Antibody recognition of a helical surface on a DUF1380 protein

A surface that mixes charged, polar and nonpolar groups poses a problem for any binder: covering it displaces water, and each buried polar group needs compensation. The largely helical site considered here, on a DUF1380 domain-containing protein from Enterobacteriaceae, posed that problem for an antibody Fv. All structures and effects described were predicted, and none came from measurement.

Target sequence: MYATAKEIIAKLQKMTPDEKVLVRVWYKSDVQELAVDRNMPQVSASEAELTLALIDRTHDGDIGINWDVVQSGIETVRSGQI

Starting design: VH: QVQLQQSGPRLVRPSQTLSLTCAISGDSISSRRVILSWIRQSPSRGLEWLGRTLPFNPGLNDYAVSVKSRITVNPDTSRNQFTLQLNSVTPEDTALYYCARGKTEDPDKVIWGQGTLVTVSS VL: QSALTQPASVSGSPGQSITISCTGTSSDIGEGLYVSWYQQHPDKAPKVLLYEVSKRASGVSSRFSGSKSGNTASLTISGLQAEDQADYHCSSVLVEEPVVFGGGTKLTVL

Folding the sequences together gives this model.
């Protein structure tokens, strides 16, 4: 789910209060830090947003979200390609 | 050098599945940065992006919201080709269908097929 | 119809400059968004003219230039020639939609 903190909080409030969940959060800064770590050109906040939105629309339960998916997401967004 | 050759039916009946094939020559689709896409064009809707597959990163395959429930784009690396399958077609799916191949490192070098005019009618 | 709005038609005389606009319905065209421009002659597939707002594709004349300001990207064609008569399409990558095209602009060279 790519959403604001307000939207996420609202969704969690509809759950059974004592039910445990696993939550993994990916920030725009995680996308930007990956670019640094892998010697990619600097990622802007807007590019990070597009990358997270792409991943949210497309993620596959069999593959999951990992750093290679994030890198390929950056490359896809940057190409501006169809 | 790189060429895309489209094939498939020109007439499809409503409720059936539209299947088109795009064969690529002059380069392999089995590389990390390849994007394989389908786009259609009609007088009423203009150019409309339908979806894409990244054969090396299928977790990033993506589809237009308007067709997401009905569309599949599948690569076939052994034949160096990819397909469009669009289920449950209606006359509104009548269009000129294009395939395209790009690479993320070469955004200016997107190669298009010549188009296949598909009519959906009874 | 499209989230990207282009004028339906534009005309100009040989040697003049013309500008085609592409306007988004949100700030998505602003800083950090990618805009591409495609030229399409009759009965031909589109081809890339510009990518990343202002970068020319290989072999594209310097008569073609691109810019953006706010939610509007612009394609400018200087020294207009008869062969520039074609349809022109913008595209962008949006947060809400993976790829979107503008409605297209028919350029007539008078």
């Amino acid at each position: 789910m790519y959403a604001t903190a307000k939207e996420i909080i609202a969704k969690l409030q509809k759950m059974t209060p004592d039910e445990k969940v696993l939550v993994r959060v990916w920030y725009k800064s995680d996308v930007q830090e990956l670019a640094v770590d892998r010697n990619m050109p600097q990622v802007s906040a807007s590019e990070a947003e597009l990358t997270l939105a792409l991943i949210d629309r497309t993620h596959d339960g069999d593959i999951g979200i990992n750093w290679d998916v994030v890198q390929s997401g950056i490359e896809t967004v940057r190409s501006g390609q169809i | 050098q790189v060429q895309l050759q489209q094939s498939g039916p020109r007439l499809v009946r409503p409720s059936q599945t539209l299947s088109l094939t795009c064969a690529i020559s002059g380069d392999s689709i089995s590389s990390r940065r390849v994007i394989l896409s389908w786009i259609r064009q009609s007088p009423s809707r203009g150019l409309e992006w339908l979806g894409r597959t990244l054969p090396f990163n299928p977790g990033l395959n993506d589809y237009a919201v308007s067709v997401k429930s009905r569309i599949t784009v599948n690569p076939d690396t052994s034949r160096n080709q990819f397909t469009l399958q669009l289920n449950s077609v209606t006359p509104e799916d009548t269009a000129l269908y294009y395939c395209a191949r790009g690479k993320t490192e070469d955004p200016d070098k997107v190669i298009w097929g010549q188009g296949t005019l598909v009519t959906v009618s009874s | 119809q499209s989230a990207l709005t282009q004028p339906a038609s534009v005309s100009g005389s040989p040697g003049q400059s013309i500008t085609i606009s592409c306007t988004g319905t949100s700030s998505d065209i602003g800083e950090g968004l990618y805009v591409s421009w495609y030229q399409q002659h009759p009965d031909k597939a589109p081809k890339v003219l510009l990518y990343e707002v202002s970068k020319r594709a290989s072999g594209v004349s310097s008569r073609f230039s691109g810019s953006k300001s706010g939610n509007t990207a612009s394609l400018t064609i200087s020294g207009l020639q008869a062969e520039d008569q074609a349809d022109y399409h913008c595209s962008s990558v949006l947060v809400e939609e993976p790829v979107v095209f503008g409605g297209g602009t028919k350029l007539t060279v008078l």

Binder residues carry the label HC (heavy chain) or LC (light chain), unlabelled residues belong to the target, and numbering is sequential along each chain. Each trial made replacements in the parent, the best design up to that point.

The first trial combined HC P58K in CDR-H2 with LC V99I in CDR-L3. The starting design could not be placed reliably on the target, so the old residues had no assignable contacts. The pair was predicted to be harmless but of no clear benefit, and the parent was retained. Neither an added charge nor a slightly larger branched side chain had produced a defined complex.

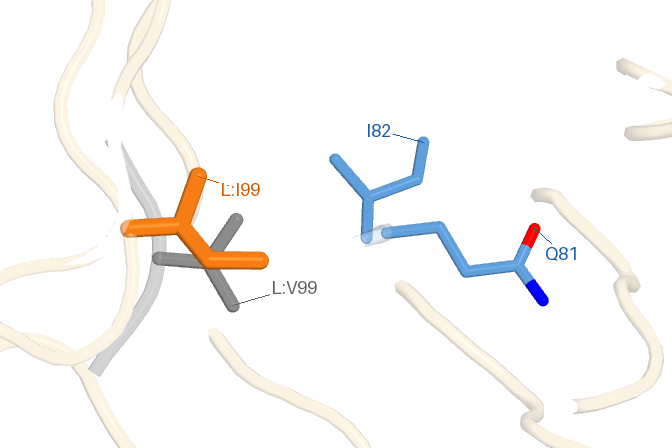
LC V99I is shown near Q81 and I82, with the old side chain gray, the new one orange and target residues blue. Each close-up shows one of several predicted models, with close polar atoms joined by dashes; the description keeps to bonds found in a majority of the models.

Trial 2 made HC F56Y/P58L/G102A in the same unplaced parent. The set was predicted to boost binding and was carried forward. A defined complex emerged, with HC Y56 against S72 and E75, HC L58 against V69, S72 and G73, and HC A102 against Q81. Glycine leaves a hollow on a helix surface, and leucine plausibly filled the one at G73, although the three replacements could not be credited separately.

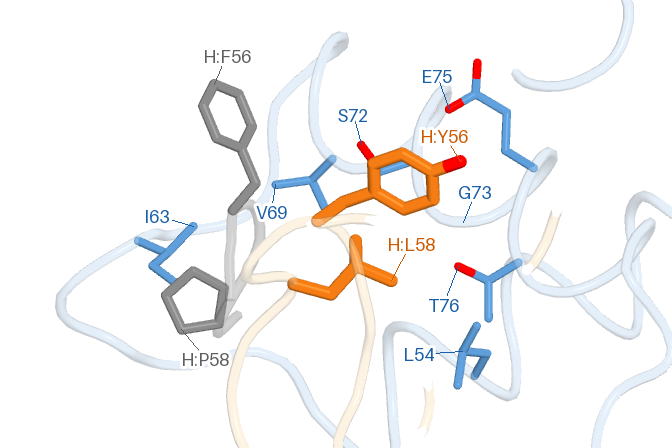
HC F56Y/P58L is shown with target residues including V69, S72, G73 and E75.

Trial 3 joined HC N57L to LC Y34P/L94F. In the parent, HC N57 grazed I63, LC L94 grazed L50 and R57, and LC Y34 hydrogen-bonded to E47 while resting against it, L50 and V77. The combination was predicted to be harmful and was dropped. No dependable complex remained to inspect, so loss of the tyrosine contacts was only one possible cause.

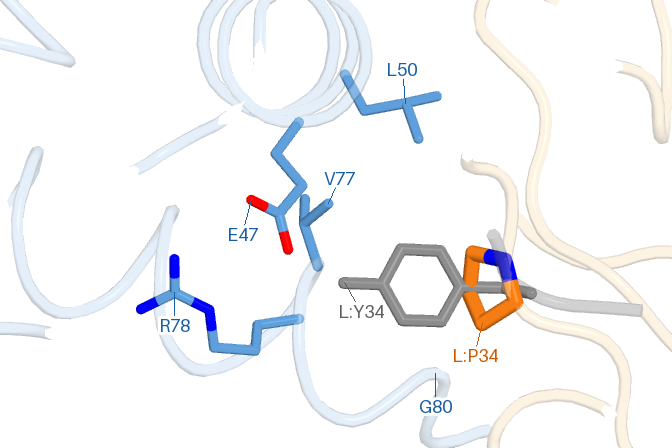
LC Y34P is shown beside E47, L50 and V77.

Trial 4 again used HC N57L and LC Y34P, now with HC R52G. The old arginine hydrogen-bonded to the Q81 backbone but also lay near the positive charge of R57. This set was predicted to boost binding greatly and became the parent. HC G52 made no lasting contact, HC L57 lay against D68, V69 and S72, and LC P34 met V77. HC R33 gained a salt bridge to E75, HC L54 reached Q81 and HC I35 reached I82, while HC S37 and HC W49 gave up hydrogen bonds to the I82 backbone. The contrast with trial 3 suggested that removing the arginine relieved repulsion or crowding, although LC L94F had also been left out.

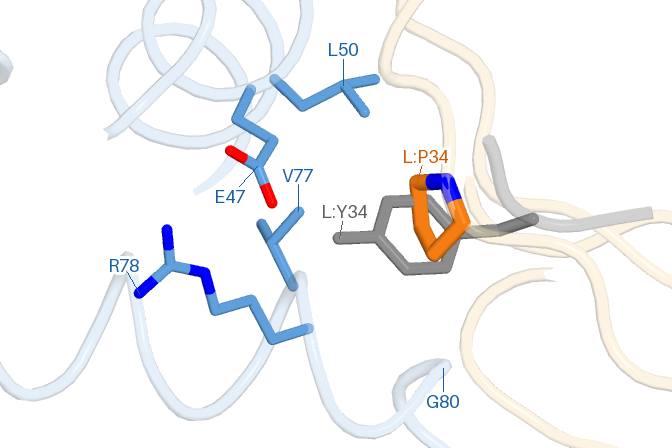
LC Y34P is shown among E47, L50, V77, R78 and G80.

Trial 5 introduced HC L58R and LC L33G/V99L. HC L58 had covered S72, G73 and T76 and hydrogen-bonded through its backbone to T58. LC L33 had touched S46 and L50, and LC V99 had touched Q81 and I82. Predicted binding was sharply diminished, and the parent stayed. The variant could not be positioned with confidence. Putting a charge in a snug, uncharged site was a likely cost, as was removing the LC L33 side chain.

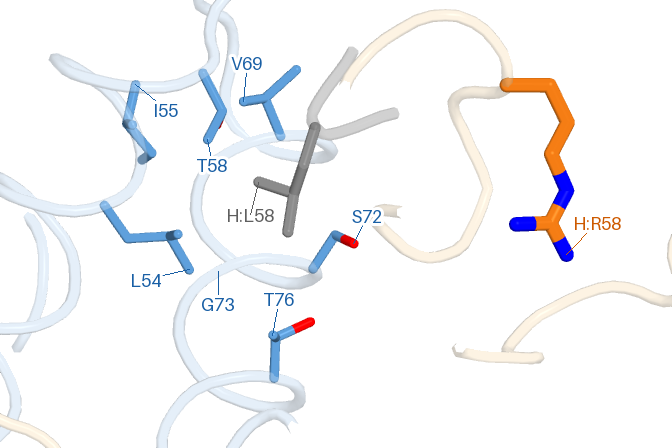
HC L58R is shown with T58, S72, G73 and T76.

In trial 6, HC L58Y/L60N accompanied LC G32N. HC L58 occupied its patch around G73, HC L60 rested on T58 and shared a main-chain hydrogen bond with it, and LC G32 skimmed S44, S46 and E47. The changes were predicted to be very harmful and were discarded. HC N60 still hydrogen-bonded to T58 and LC N32 met S44, but HC Y58 only brushed D60 and I63, and HC L57 lost D68. The aromatic ring may have been too large for the leucine's site, and new packing by neighbouring residues apparently did not compensate.

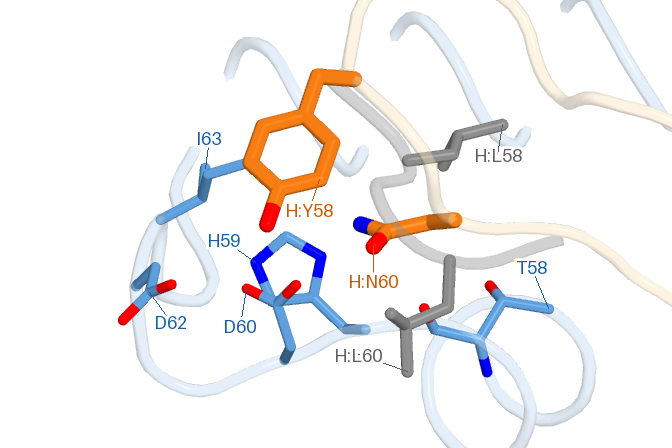
HC L58Y/L60N is shown near T58, H59, D60 and I63.

Trial 7 paired HC P55E with LC L94V. Both old residues made only glancing contacts, the proline with S72 and T76 and the leucine with L50 and R57. The pair was predicted to diminish binding severely and was not kept. No reliable complex formed. Such light contacts did not explain the loss, but proline restricts backbone rotation and may have held CDR-H2 in shape.

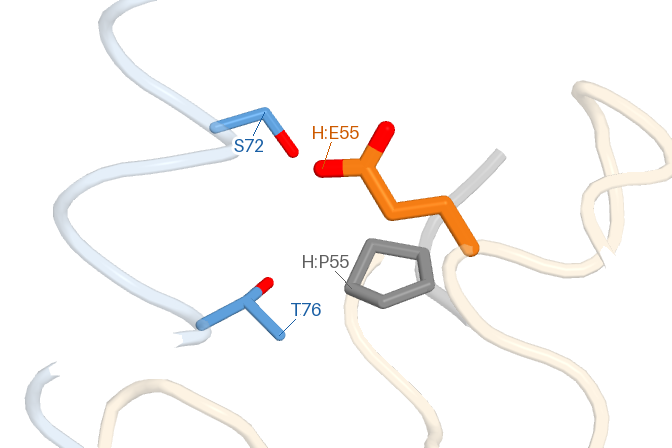
HC P55E is shown beside S72 and T76.

Trial 8 restored two starting residues through HC Y56F/L58P and added LC G32L. HC Y56 by then only brushed I63, HC L58 held T58 and the G73 patch, and LC G32 lay lightly against S44, S46 and E47. The set was predicted to be strongly harmful, leaving the parent in place. The variant had no settled position. Proline lacks both the reach of leucine and a backbone NH, which made HC L58P the most plausible cause.

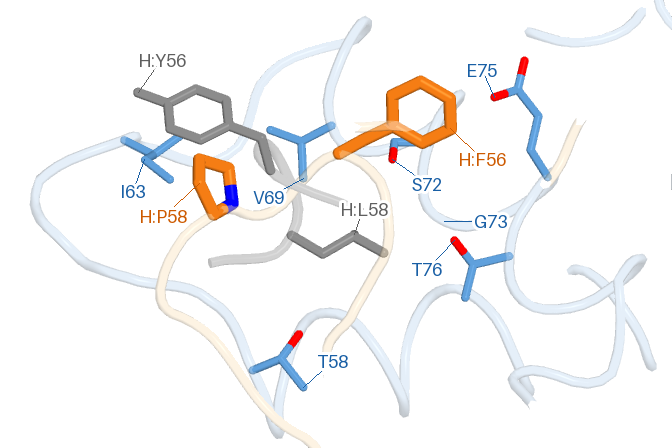
HC Y56F/L58P is shown with T58, I63, S72, G73 and T76.

Trial 9 made HC G59R/A102Y and LC V99Y. HC G59 had skirted T58, D60 and I63, HC A102 had grazed I82, and LC V99 had pressed against Q81 and I82. These replacements were predicted to diminish binding greatly and were rejected. No trustworthy arrangement was found. All three added bulk, and the tyrosines may have crowded the space that received the target's C-terminus.

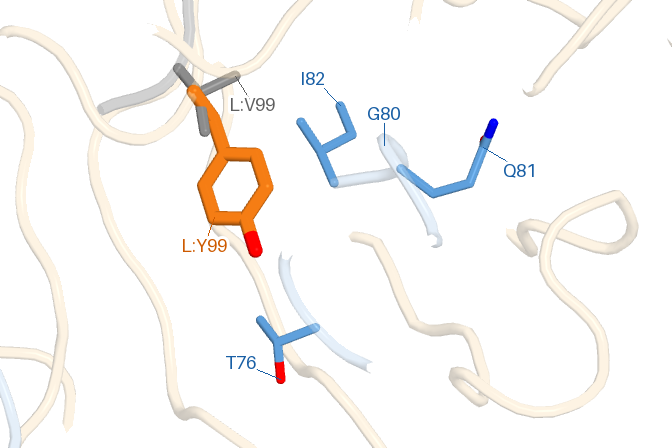
LC V99Y is shown near T76, G80, Q81 and I82.

Trial 10 tested HC R33Y/L54Y/L60I. In the parent, HC R33 formed the salt bridge with E75, HC L54 touched T58 and Q81, and HC L60 paired its backbone with that of T58. The variant was set aside, its changes predicted to be very harmful. Its contacts could not be assigned. A lost charge pair, an oversized ring or branching next to a hydrogen-bonded backbone could each have contributed.

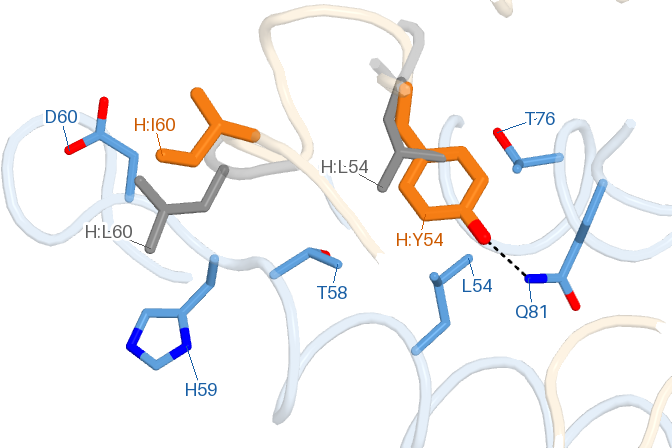
HC L54Y/L60I is shown with T58, H59, D60 and Q81.

Trial 11 brought together LC G32L/L94F. The glycine had lain at the margin of S44, S46 and E47, and the leucine at the margin of L50 and R57. The pair was predicted to be helpful and gave the new parent. LC L32 had no persistent contact, and LC F94 still only grazed L50 and R57. Elsewhere LC P34 gained R78 and LC V95 gained A53, while LC E31 lost a backbone hydrogen bond to S46 and LC V93 left L50. Direct contacts did not explain the gain, which may have come from a resettling of the light-chain loops. Both replacements had appeared in harmful sets, showing how a group's result can mislead about its members.

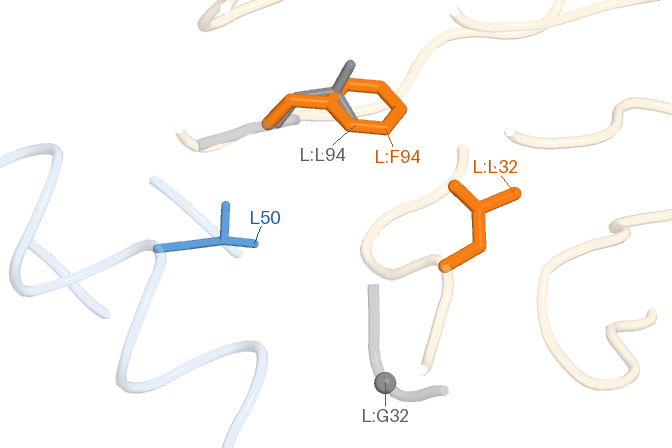
LC G32L/L94F is shown with L50.

Trial 12 combined HC S37F/L57W with LC E31H. HC S37 had adjoined I82, HC L57 had covered D68, V69 and S72, and LC E31 had skimmed S44 and S46. The set was predicted to diminish binding steeply and was abandoned. No well-defined complex remained, perhaps because large rings did not fit where serine and leucine already met the target.

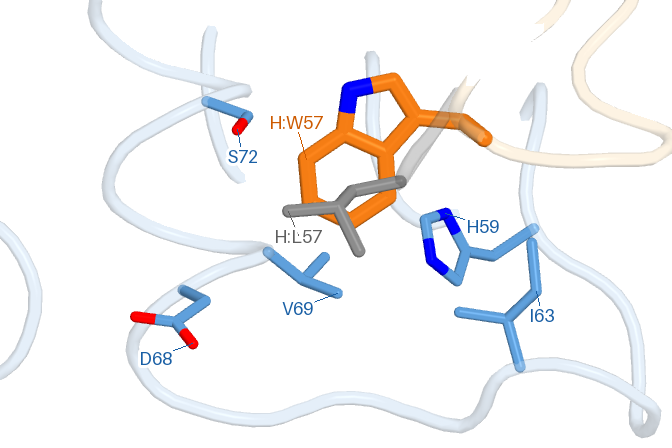
HC L57W is shown near I63, D68, V69 and S72.

Trial 13 made HC S30T/L57N and LC P34Y, the latter two being returns to starting residues. HC S30 had no regular partner, HC L57 lay on its patch around V69, and LC P34 touched V77 and R78. The changes were predicted to be highly harmful, and the parent stood. HC T30 stayed clear of the target, HC N57 only brushed I63 and V69, and LC Y34 recovered its hydrogen bond to E47 with broad packing. However, HC L58 lost its hydrogen bond to T58, HC D62 lost one to Q81, and HC L54 no longer packed there. Local gains seemed to be outweighed by poorer seating of the heavy chain, suggesting that HC R52G had not acted alone in trial 4.

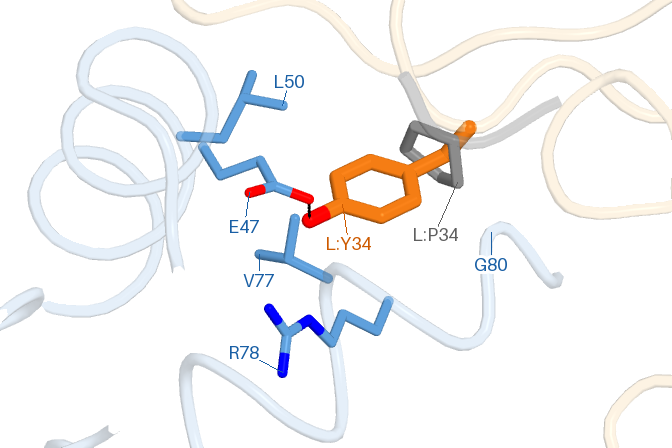
LC P34Y is shown among E47, L50, V77 and R78.

Trial 14 paired HC G59F with LC L33R. The glycine had lightly touched T58, D60 and I63, and the leucine had rested on E47. The pair was predicted to be harmful and was not adopted. HC F59 lay against D60 and I63 and made a main-chain hydrogen bond with T58, but HC L58 lost its own bond to T58 and its contact with G73. LC R33 made only faint contacts and no salt bridge with E47. The new ring probably gained its contacts at its neighbour's expense.

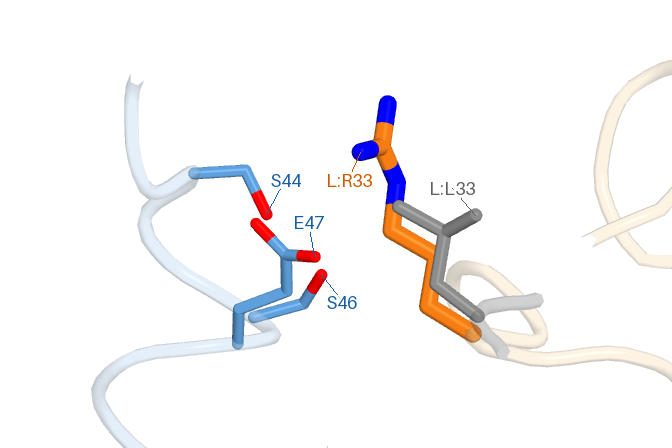
LC L33R is shown beside S44, S46 and E47.

Trial 15 introduced HC L58N and LC F94W. The leucine had engaged T58, S72, G73 and T76, whereas the phenylalanine had merely grazed L50 and R57. Predicted binding was greatly diminished, and the parent was kept. HC N58 lay against I63 instead, HC L57 moved from D68 and V69 to T58, and LC W94 just reached L50. Asparagine is close to leucine in size, so the shift suggested that this site needed nonpolar character as well as fit.

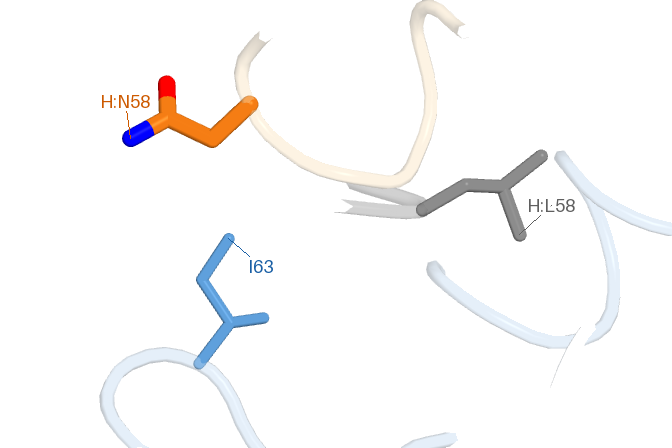
HC L58N is shown with I63.

Trial 16 made HC I35V/L60F. The isoleucine had contacted Q81 and I82, and the leucine had lain along T58. The pair was predicted to be very harmful and was dropped. HC F60 kept the main-chain hydrogen bond and spread onto H59 and D60, but HC V35 scarcely reached I82, and Q81 lost its packing with HC L54 and its hydrogen bond with HC D62. A loosened hold on the C-terminus was the likely cost, whichever replacement caused it.

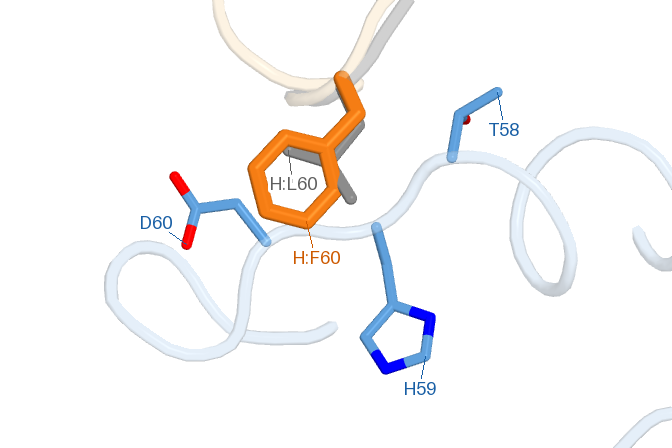
HC L60F is shown near T58, H59 and D60.

Trial 17 joined HC I35W/T104H to LC F94I. HC I35 had met Q81 and I82, HC T104 in CDR-H3 had fitted against E75, T76 and S79, and LC F94 had grazed L50 and R57. The set was predicted to diminish binding severely and was rejected. The variant could not be placed reliably, plausibly because the larger heavy-chain rings overfilled close-fitting sites.

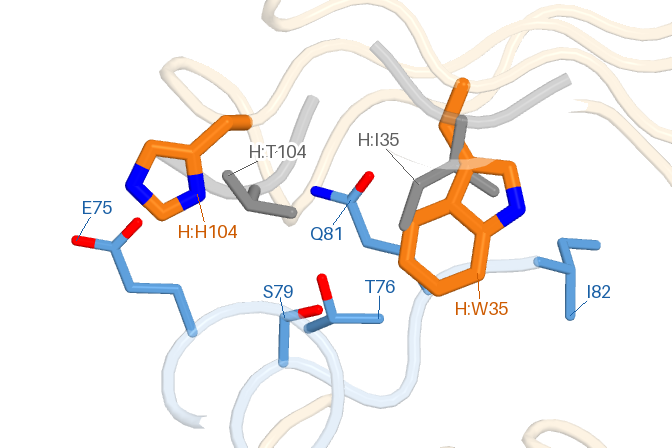
HC I35W/T104H is shown with E75, T76, S79, Q81 and I82.

The best design overall came from trial 11 and carried HC R52G/F56Y/N57L/P58L/G102A and LC G32L/Y34P/L94F. It was predicted to bind far better than the start, although its modelled interface was only moderately certain.

Final design: VH: QVQLQQSGPRLVRPSQTLSLTCAISGDSISSRRVILSWIRQSPSRGLEWLGGTLPYLLGLNDYAVSVKSRITVNPDTSRNQFTLQLNSVTPEDTALYYCARAKTEDPDKVIWGQGTLVTVSS VL: QSALTQPASVSGSPGQSITISCTGTSSDIGELLPVSWYQQHPDKAPKVLLYEVSKRASGVSSRFSGSKSGNTASLTISGLQAEDQADYHCSSVFVEEPVVFGGGTKLTVL

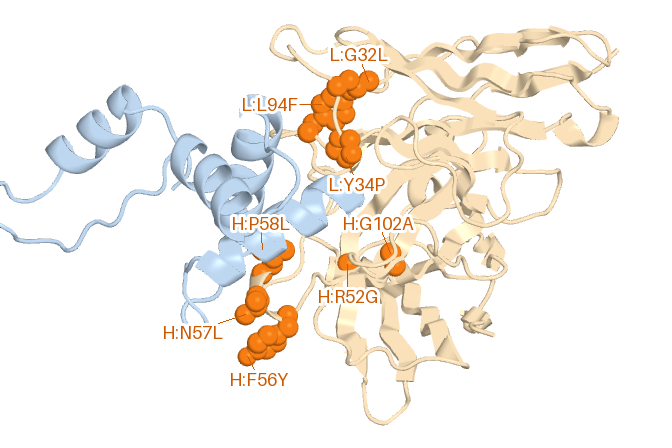
The whole final complex is shown with the target pale blue, the binder pale orange and side chains that differ from the start as orange spheres.

The predictions favored a CDR-H2 built from medium-sized aliphatic side chains: leucines at HC 57 and HC 58 along the helix from D68 to T76, and at HC 54 and HC 60 beside T58, supported by backbone hydrogen bonds. They also favored a close-fitting cradle for Q81 and I82, formed by HC I35, the small HC S37, LC V99 and the framework aromatics LC Y38 and LC F101. Compact residues, HC T104 and LC P34, suited the stretch from E75 to S79. Near R57, the preferred arrangement was a salt bridge from HC D62, with glycine in place of arginine at HC 52. Larger nonpolar residues were accepted at the peripheral positions LC 32 and LC 94.

Because replacements always came in groups, preferences at single positions remained inferences. Within that limit, the predictions argued against charged, polar, aromatic or proline residues at HC 58, large rings at sites that already fitted closely, and new edge contacts that came with a weaker hold on T58, the G73 patch or Q81.